The binder covers a patch of β-strands and adjoining loops on a DUF2190 family protein from Aquitalea. The strands carry mostly hydrophobic side chains, while the loops are rich in glycine and charged residues. The binder is a 71-residue minibinder with three helices.

Target sequence: MAQTSKDRNTPMMDGKLLRLPMAAGVTIPAGTIVMVSNGDGMAYGVANSSMVAVGRAEESKQNSGAAGSEFVLVRRGKAFKWDNSPNDPITATALCRPCYVQDNQTVRLGSLNGQLPLAGTIIQIDPDGVWVQM

Starting binder sequence: DDEEEDEDMAELFRKLINMAAKNGKFETFVKLMVKAAEEDIENGDEEDAEYYKEQLEMFQEIAEEMRKAMQ

In silico complex, binder last:
Amino acid sequence: MAQTSKDRNTPMMDGKLLRLPMAAGVTIPAGTIVMVSNGDGMAYGVANSSMVAVGRAEESKQNSGAAGSEFVLVRRGKAFKWDNSPNDPITATALCRPCYVQDNQTVRLGSLNGQLPLAGTIIQIDPDGVWVQM
Amino acid sequence: DDEEEDEDMAELFRKLINMAAKNGKFETFVKLMVKAAEEDIENGDEEDAEYYKEQLEMFQEIAEEMRKAMQ
């Protein structure tokens, strides 16, 4: 691999879509962070211990029935811009490091001793939000 | 490039299947995932359907591997 002084056509790909079964009684707004619980393998719109953040909801979805009666469409493999936690803010020294889900639209620097789901890798910090590769 | 993304998705599938299995919901979860993919394949255009077919094949391969490991 050599340093180049020429422009490079660097390929990129859209993120991958994944449809996941929703827990009973859950509503997941479009554009929010989706979590899957280790306790039942179902998708939720809240961040709790023993959950995995799986991406951003592509569409709003409500499951008013039993678990698995509806599915939420999730996008992965993209950087998304989330709110920066005022209580544990992410700053420039955390670039390229992990951050954690505080709620369905907010990321923070610390995991609360592993109680919060990993959101992804911090790739850019703006005054109005944090870009996270998920 | 495609290999790297396929490996990331496969790793996620293994994690999700393992979570379901630990909670006694392996077969239920697999059935739900297959059903969702089959609906996306049926409702999608050619490109979307091919994408979901490939995703379903990967998921089913991993699920079958894990089923055999559990007996």

All structures and binding changes here come from a model's prediction of each variant's interface, not from measurement. Every change is made to the binder, and each variant is compared with the current lead, initially the starting design.

## Variant 1

In the E5F+M19S+F29E variant, predicted binding is far weaker than in the current lead. The changes remove E5's salt bridge to target K16, shorten M19 where it rests on target V36 and V52, and put a charge beside target P21. The variant cannot be placed reliably, so the cost of each is unknown.

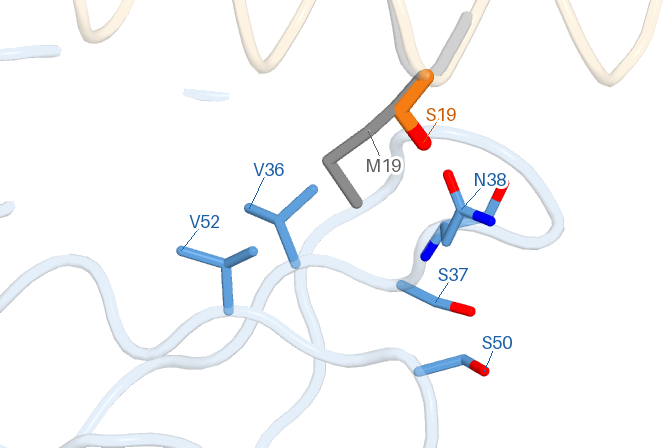
M19S overlaid on the earlier pose near target V36, S37, N38 and V52, with the old side chain gray, the new one orange and target residues blue. Only one of the repeated predictions is pictured each time, with dashes for its possible hydrogen bonds; the text goes by what most predictions agree on, which may be fewer bonds.

## Variant 2

Scoring E5R+K25L+Y51F predicts poorer binding, with an uncertain pose. Binder K25 has no lasting contact to lose, but arginine at position 5 may repel target K16, and F51 lacks the hydroxyl that bonds to the backbone of target L17.

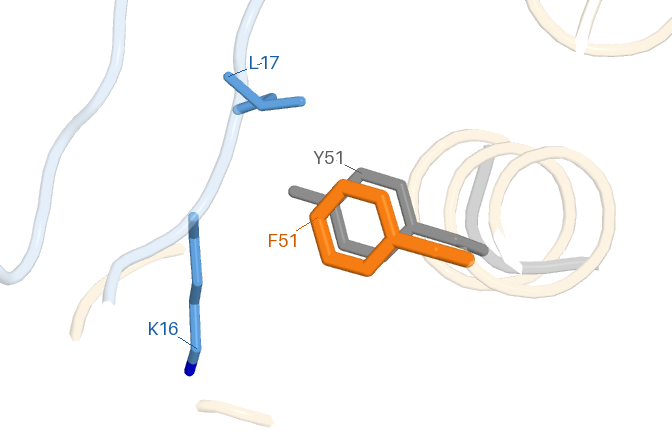
Y51F beside target K16 and L17.

## Variant 3

Where N23H+M33W is made, predicted affinity slips. In the lead, N23 hydrogen-bonds to the backbone of target N38, and M33 lies against target L20. The bulkier rings may fit poorly, though no dependable pose shows this.

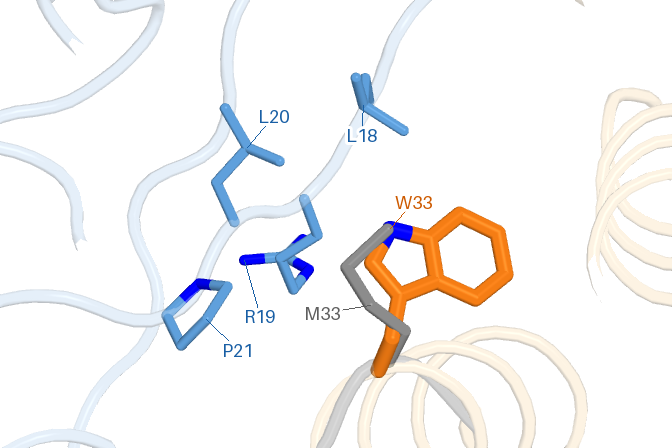
M33W overlaid on the earlier pose near target L18 to P21.

## Variant 4

Mutant D1K+E5K+Q55D shows diminished predicted binding and no clear placement. Binder D1 only grazes the target, so the likelier causes are a lysine facing target K16 and an aspartate that cannot donate a hydrogen bond to the backbone of target L17, as glutamine can.

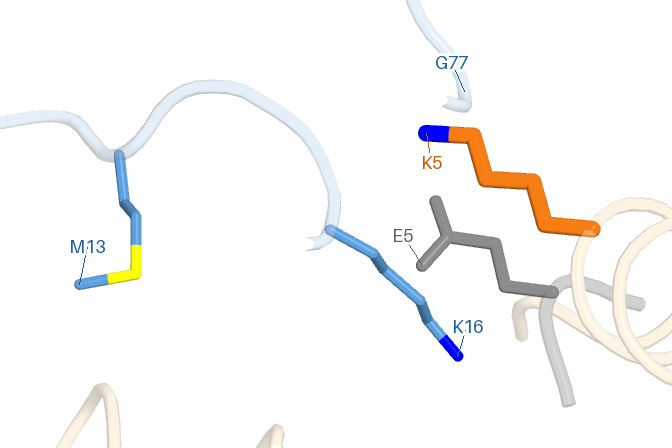
E5K beside target M13, K16 and G77.

## Variant 5

In the F29Y+Y52W variant, predicted binding is far stronger than in the current lead. On helix 2, Y29 keeps its ring on target P21 and adds a hydrogen bond to the backbone of target G41. On helix 3, tyrosine 52 only brushes the surface, whereas the larger tryptophan covers target L17, L18, R19 and L73.

Either change could account for the gain, which comes despite binder N23 losing its hydrogen bond. This variant becomes the current lead.

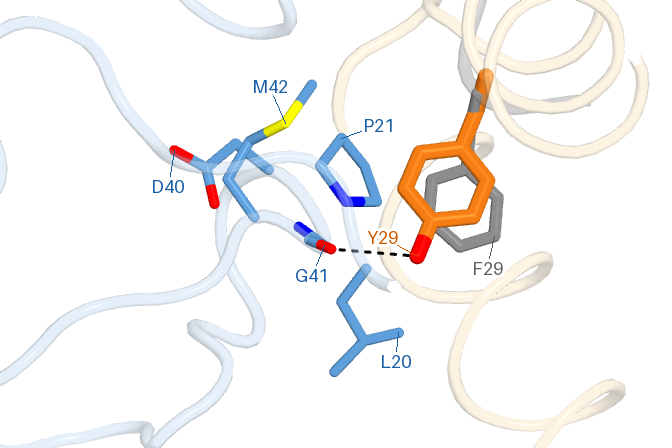
F29Y beside target P21, G41 and M42.

## Variant 6

Scoring L12E+W52Y predicts much poorer binding, without a trustworthy pose. Binder L12, on helix 1, rests on target L18 and R76. Glutamate may bring a charge too near the hydrophobic strands, while tyrosine 52 probably gives up tryptophan's reach.

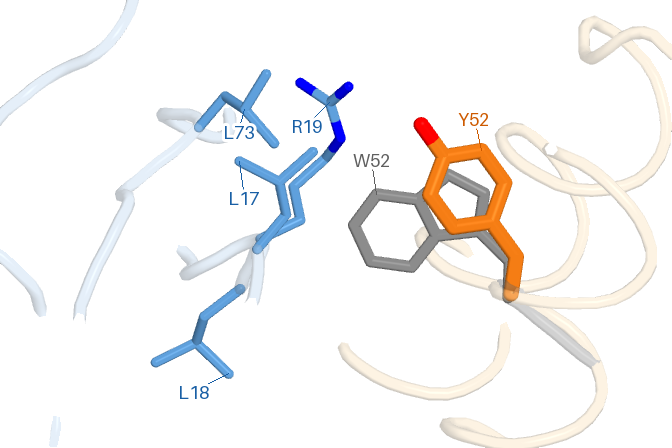
W52Y overlaid on the earlier pose near target L17, L18, R19 and L73.

## Variant 7

Where M19D+A36Q+A37L is made, predicted affinity climbs sharply. Binder M19 lies against target N38 and G41, whereas D19 hydrogen-bonds to target S37 and meets target G39 and D40. A short polar side chain plausibly suits this loop.

On helix 2, Q36 keeps alanine's contacts with target R19 and F71, and position 37 stays off the interface. No change is tested alone, so none gets sole credit. All three carry forward into the new lead.

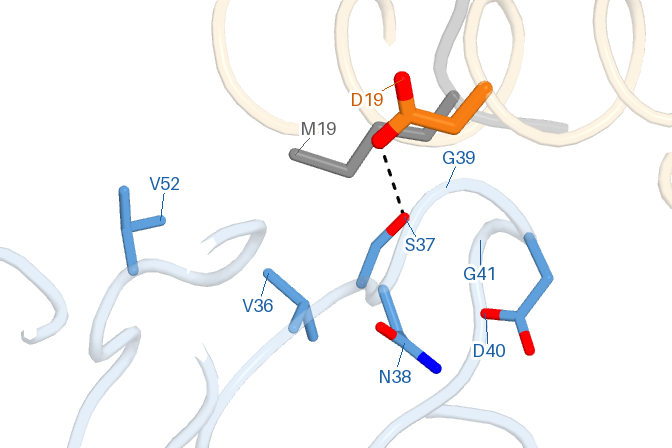
M19D beside the target stretch from V36 to G41.

## Variant 8

Mutant D8E+L12F shows greatly diminished predicted binding. Although E8 keeps the charge, it loses aspartate's salt bridge to target R76. F12 adds target L18 to leucine's contacts with target V54 and R76, but further along the helix D19 loses its bond to target S37. The larger ring may nudge helix 1 out of position.

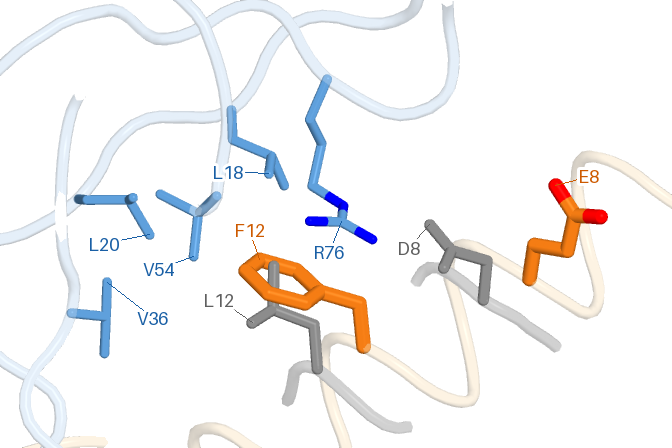
L12F and D8E beside target L18, V54 and R76.

## Variant 9

In the L12F+F13M variant, computed binding is far weaker than in the current lead. F12 again reaches target L18, which M13 only skims, having replaced a residue with no consistent contact. Binder E5 loses its salt bridge and binder D19 its hydrogen bond, perhaps outweighing the added packing.

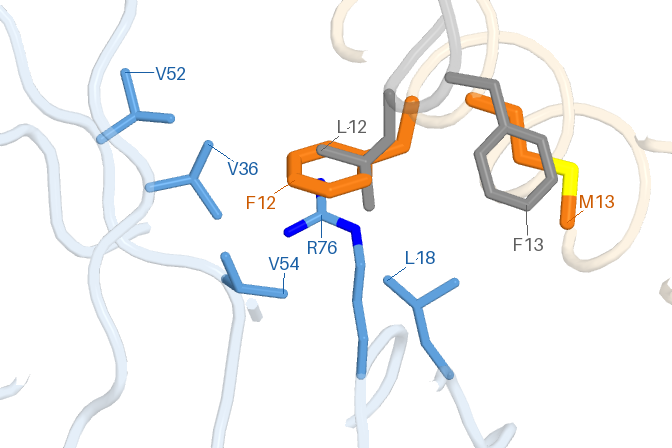
L12F and F13M beside target L18, V54 and R76.

## Variant 10

Scoring K15L+L16V+D19E predicts much poorer binding. Binder position 15 leaves target V52, and position 16 trades target V36 and G41 for target P21. The longer E19 still touches the loop but makes no bond to target S37, suggesting that charge alone is not enough there.

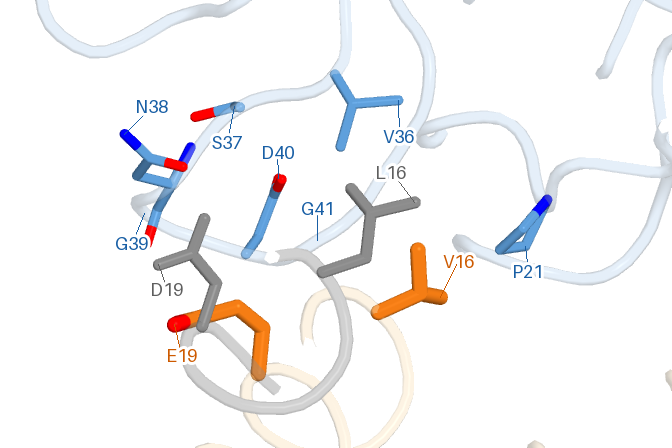
D19E and L16V beside target P21 and V36 to G41.

## Variant 11

Where D1S+E11A+L12F is made, expected affinity falls steeply and the pose is uncertain. Neither D1 nor E11 of the binder holds a contact in the lead, so suspicion falls on F12, although indirect effects remain possible.

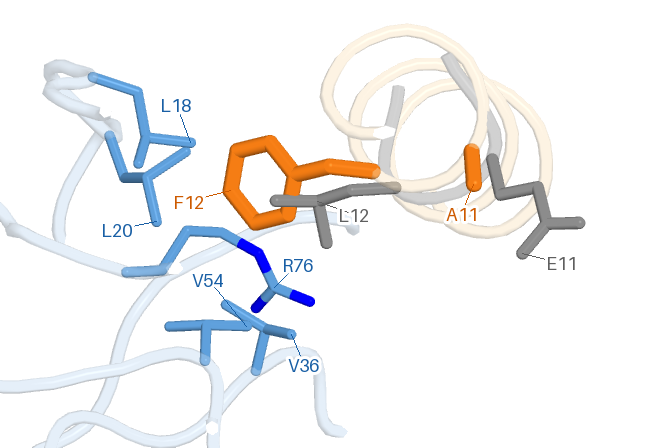
L12F and E11A overlaid on the earlier pose near target L18, V54 and R76.

## Variant 12

Mutant D8S+M9Y+W52Y has greatly diminished predicted binding and no reliable placement. It alters three contacts at once: D8's salt bridge to target R76, M9's packing against target L18, and W52's cover of target L17, L18 and L73. Their shares cannot be separated.

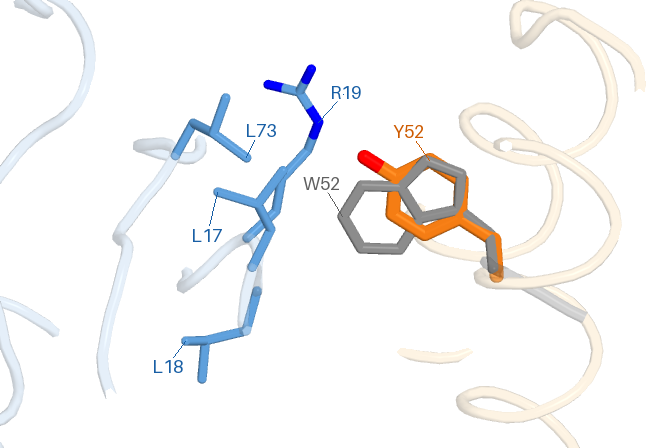
W52Y overlaid on the earlier pose near target L17, L18, R19 and L73.

## Variant 13

In the L12F+K15M variant, modelled binding is far weaker than in the current lead. M15 keeps lysine's contact with target V52, and F12 adds target L18. Yet binder D19 again loses its bond to target S37, consistent with bulk at position 12 disturbing the helix two turns away.

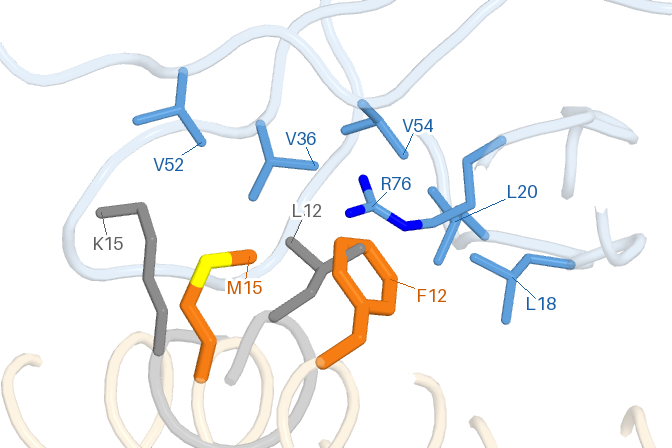
L12F and K15M beside target L18, V52, V54 and R76.

## Variant 14

Scoring A20V+Y51F predicts much poorer binding. V20 sits more fully against target D40 than alanine does, while binder D19 and N23 lose touch with that residue. F51 stays on target L17 but gives up the backbone hydrogen bond and the contacts with target M13 and G15. Both crowding at the loop and the missing hydroxyl may matter.

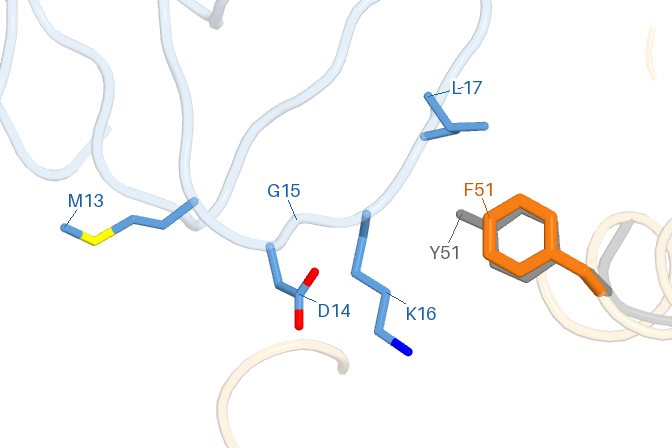
Y51F beside target M13 to L17.

## Variant 15

Where L12F+D19I is made, predicted affinity drops sharply. I19 touches target N38 and G41, but its side chain cannot hydrogen-bond to target S37. F12 gains target L18 as before, while binder L16 leaves target G41. The hydrophobic contacts apparently do not repay these losses.

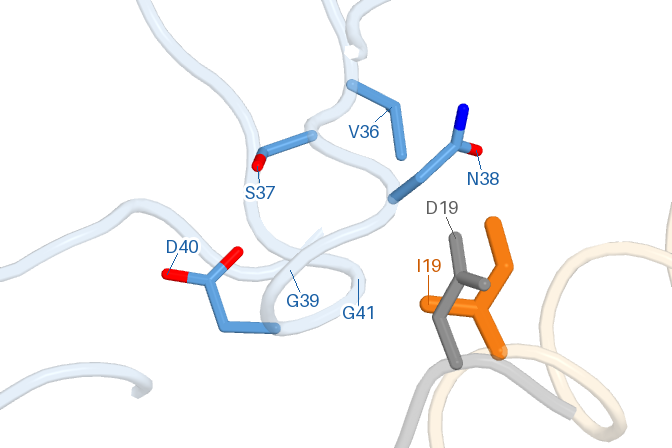
D19I beside target V36 to G41.

## Variant 16

Mutant D2S+D40Y+Y51T shows greatly diminished predicted binding, with its pose in doubt. Binder D2 lies outside the interface, but replacing binder D40 removes a salt bridge to target R19. T51 is probably too short to reach the backbone of target L17.

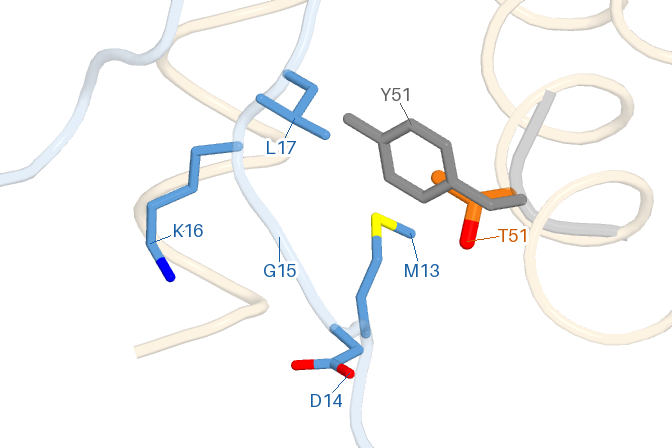
Y51T overlaid on the earlier pose near target M13 to L17.

## Variant 17

In the D19E+Q36W variant, predicted binding is far weaker than in the current lead. Glutamate may again miss target S37, and tryptophan may be too large where Q36 meets target R19 and F71. No convincing pose is available to check either idea.

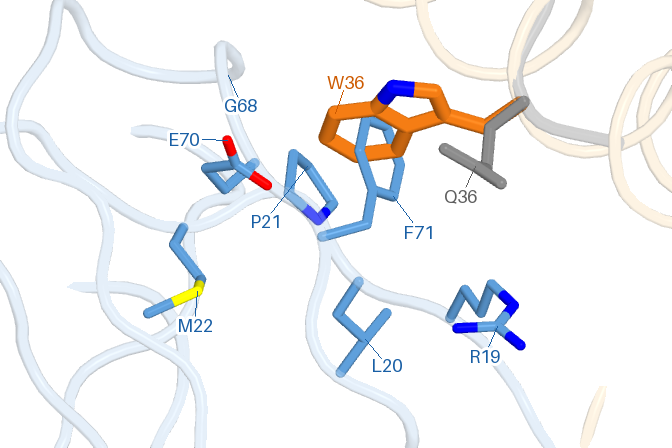
Q36W overlaid on the earlier pose near target R19, P21 and F71.

## The final design

The best design overall is variant 7, which carries M19D+F29Y+A36Q+A37L+Y52W. It is predicted to bind far better than the starting design, and its interface is modelled with confidence.

Final binder sequence: DDEEEDEDMAELFRKLINDAAKNGKFETYVKLMVKQLEEDIENGDEEDAEYWKEQLEMFQEIAEEMRKAMQ

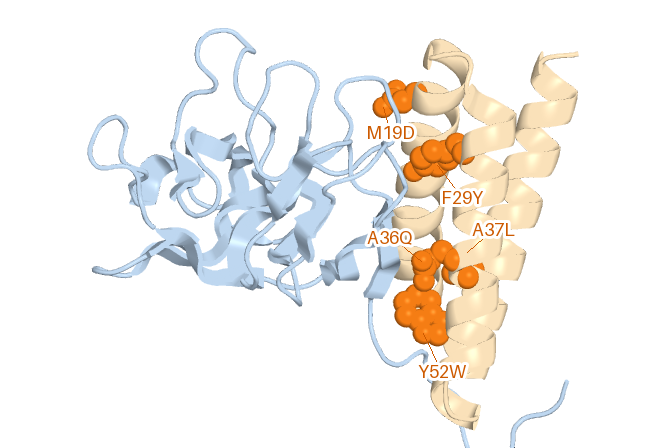
The whole final complex, with the target pale blue, the binder pale orange and side chains that differ from the start as orange spheres.

## What this target wants

The predictions favor aromatic side chains that cover the strands or bond to exposed backbone. The binder's W52 spans target L17, L18 and L73, while its Y29 and Y51 bond to the backbones of target G41 and L17 respectively. Binder Q55 adds a second bond to target L17. On helix 2, M33 and Q36 lie against target F71.

Along helix 1, they favor non-aromatic hydrophobic residues at positions 9, 12 and 16, facing target L18, V54 and V36, followed by a short hydrogen-bonding aspartate at 19 for target S37. Acidic binder residues E5, D8 and D40 pair with target K16, R76 and R19 respectively.

They disfavor removing those salt bridges, losing the hydroxyl at 51, shrinking the ring at 52, and replacing aspartate 19 with glutamate or isoleucine. Every variant with phenylalanine at 12 is predicted to bind far worse, even where it adds contact. Because all the changes come in combinations, each preference for a single position remains an inference.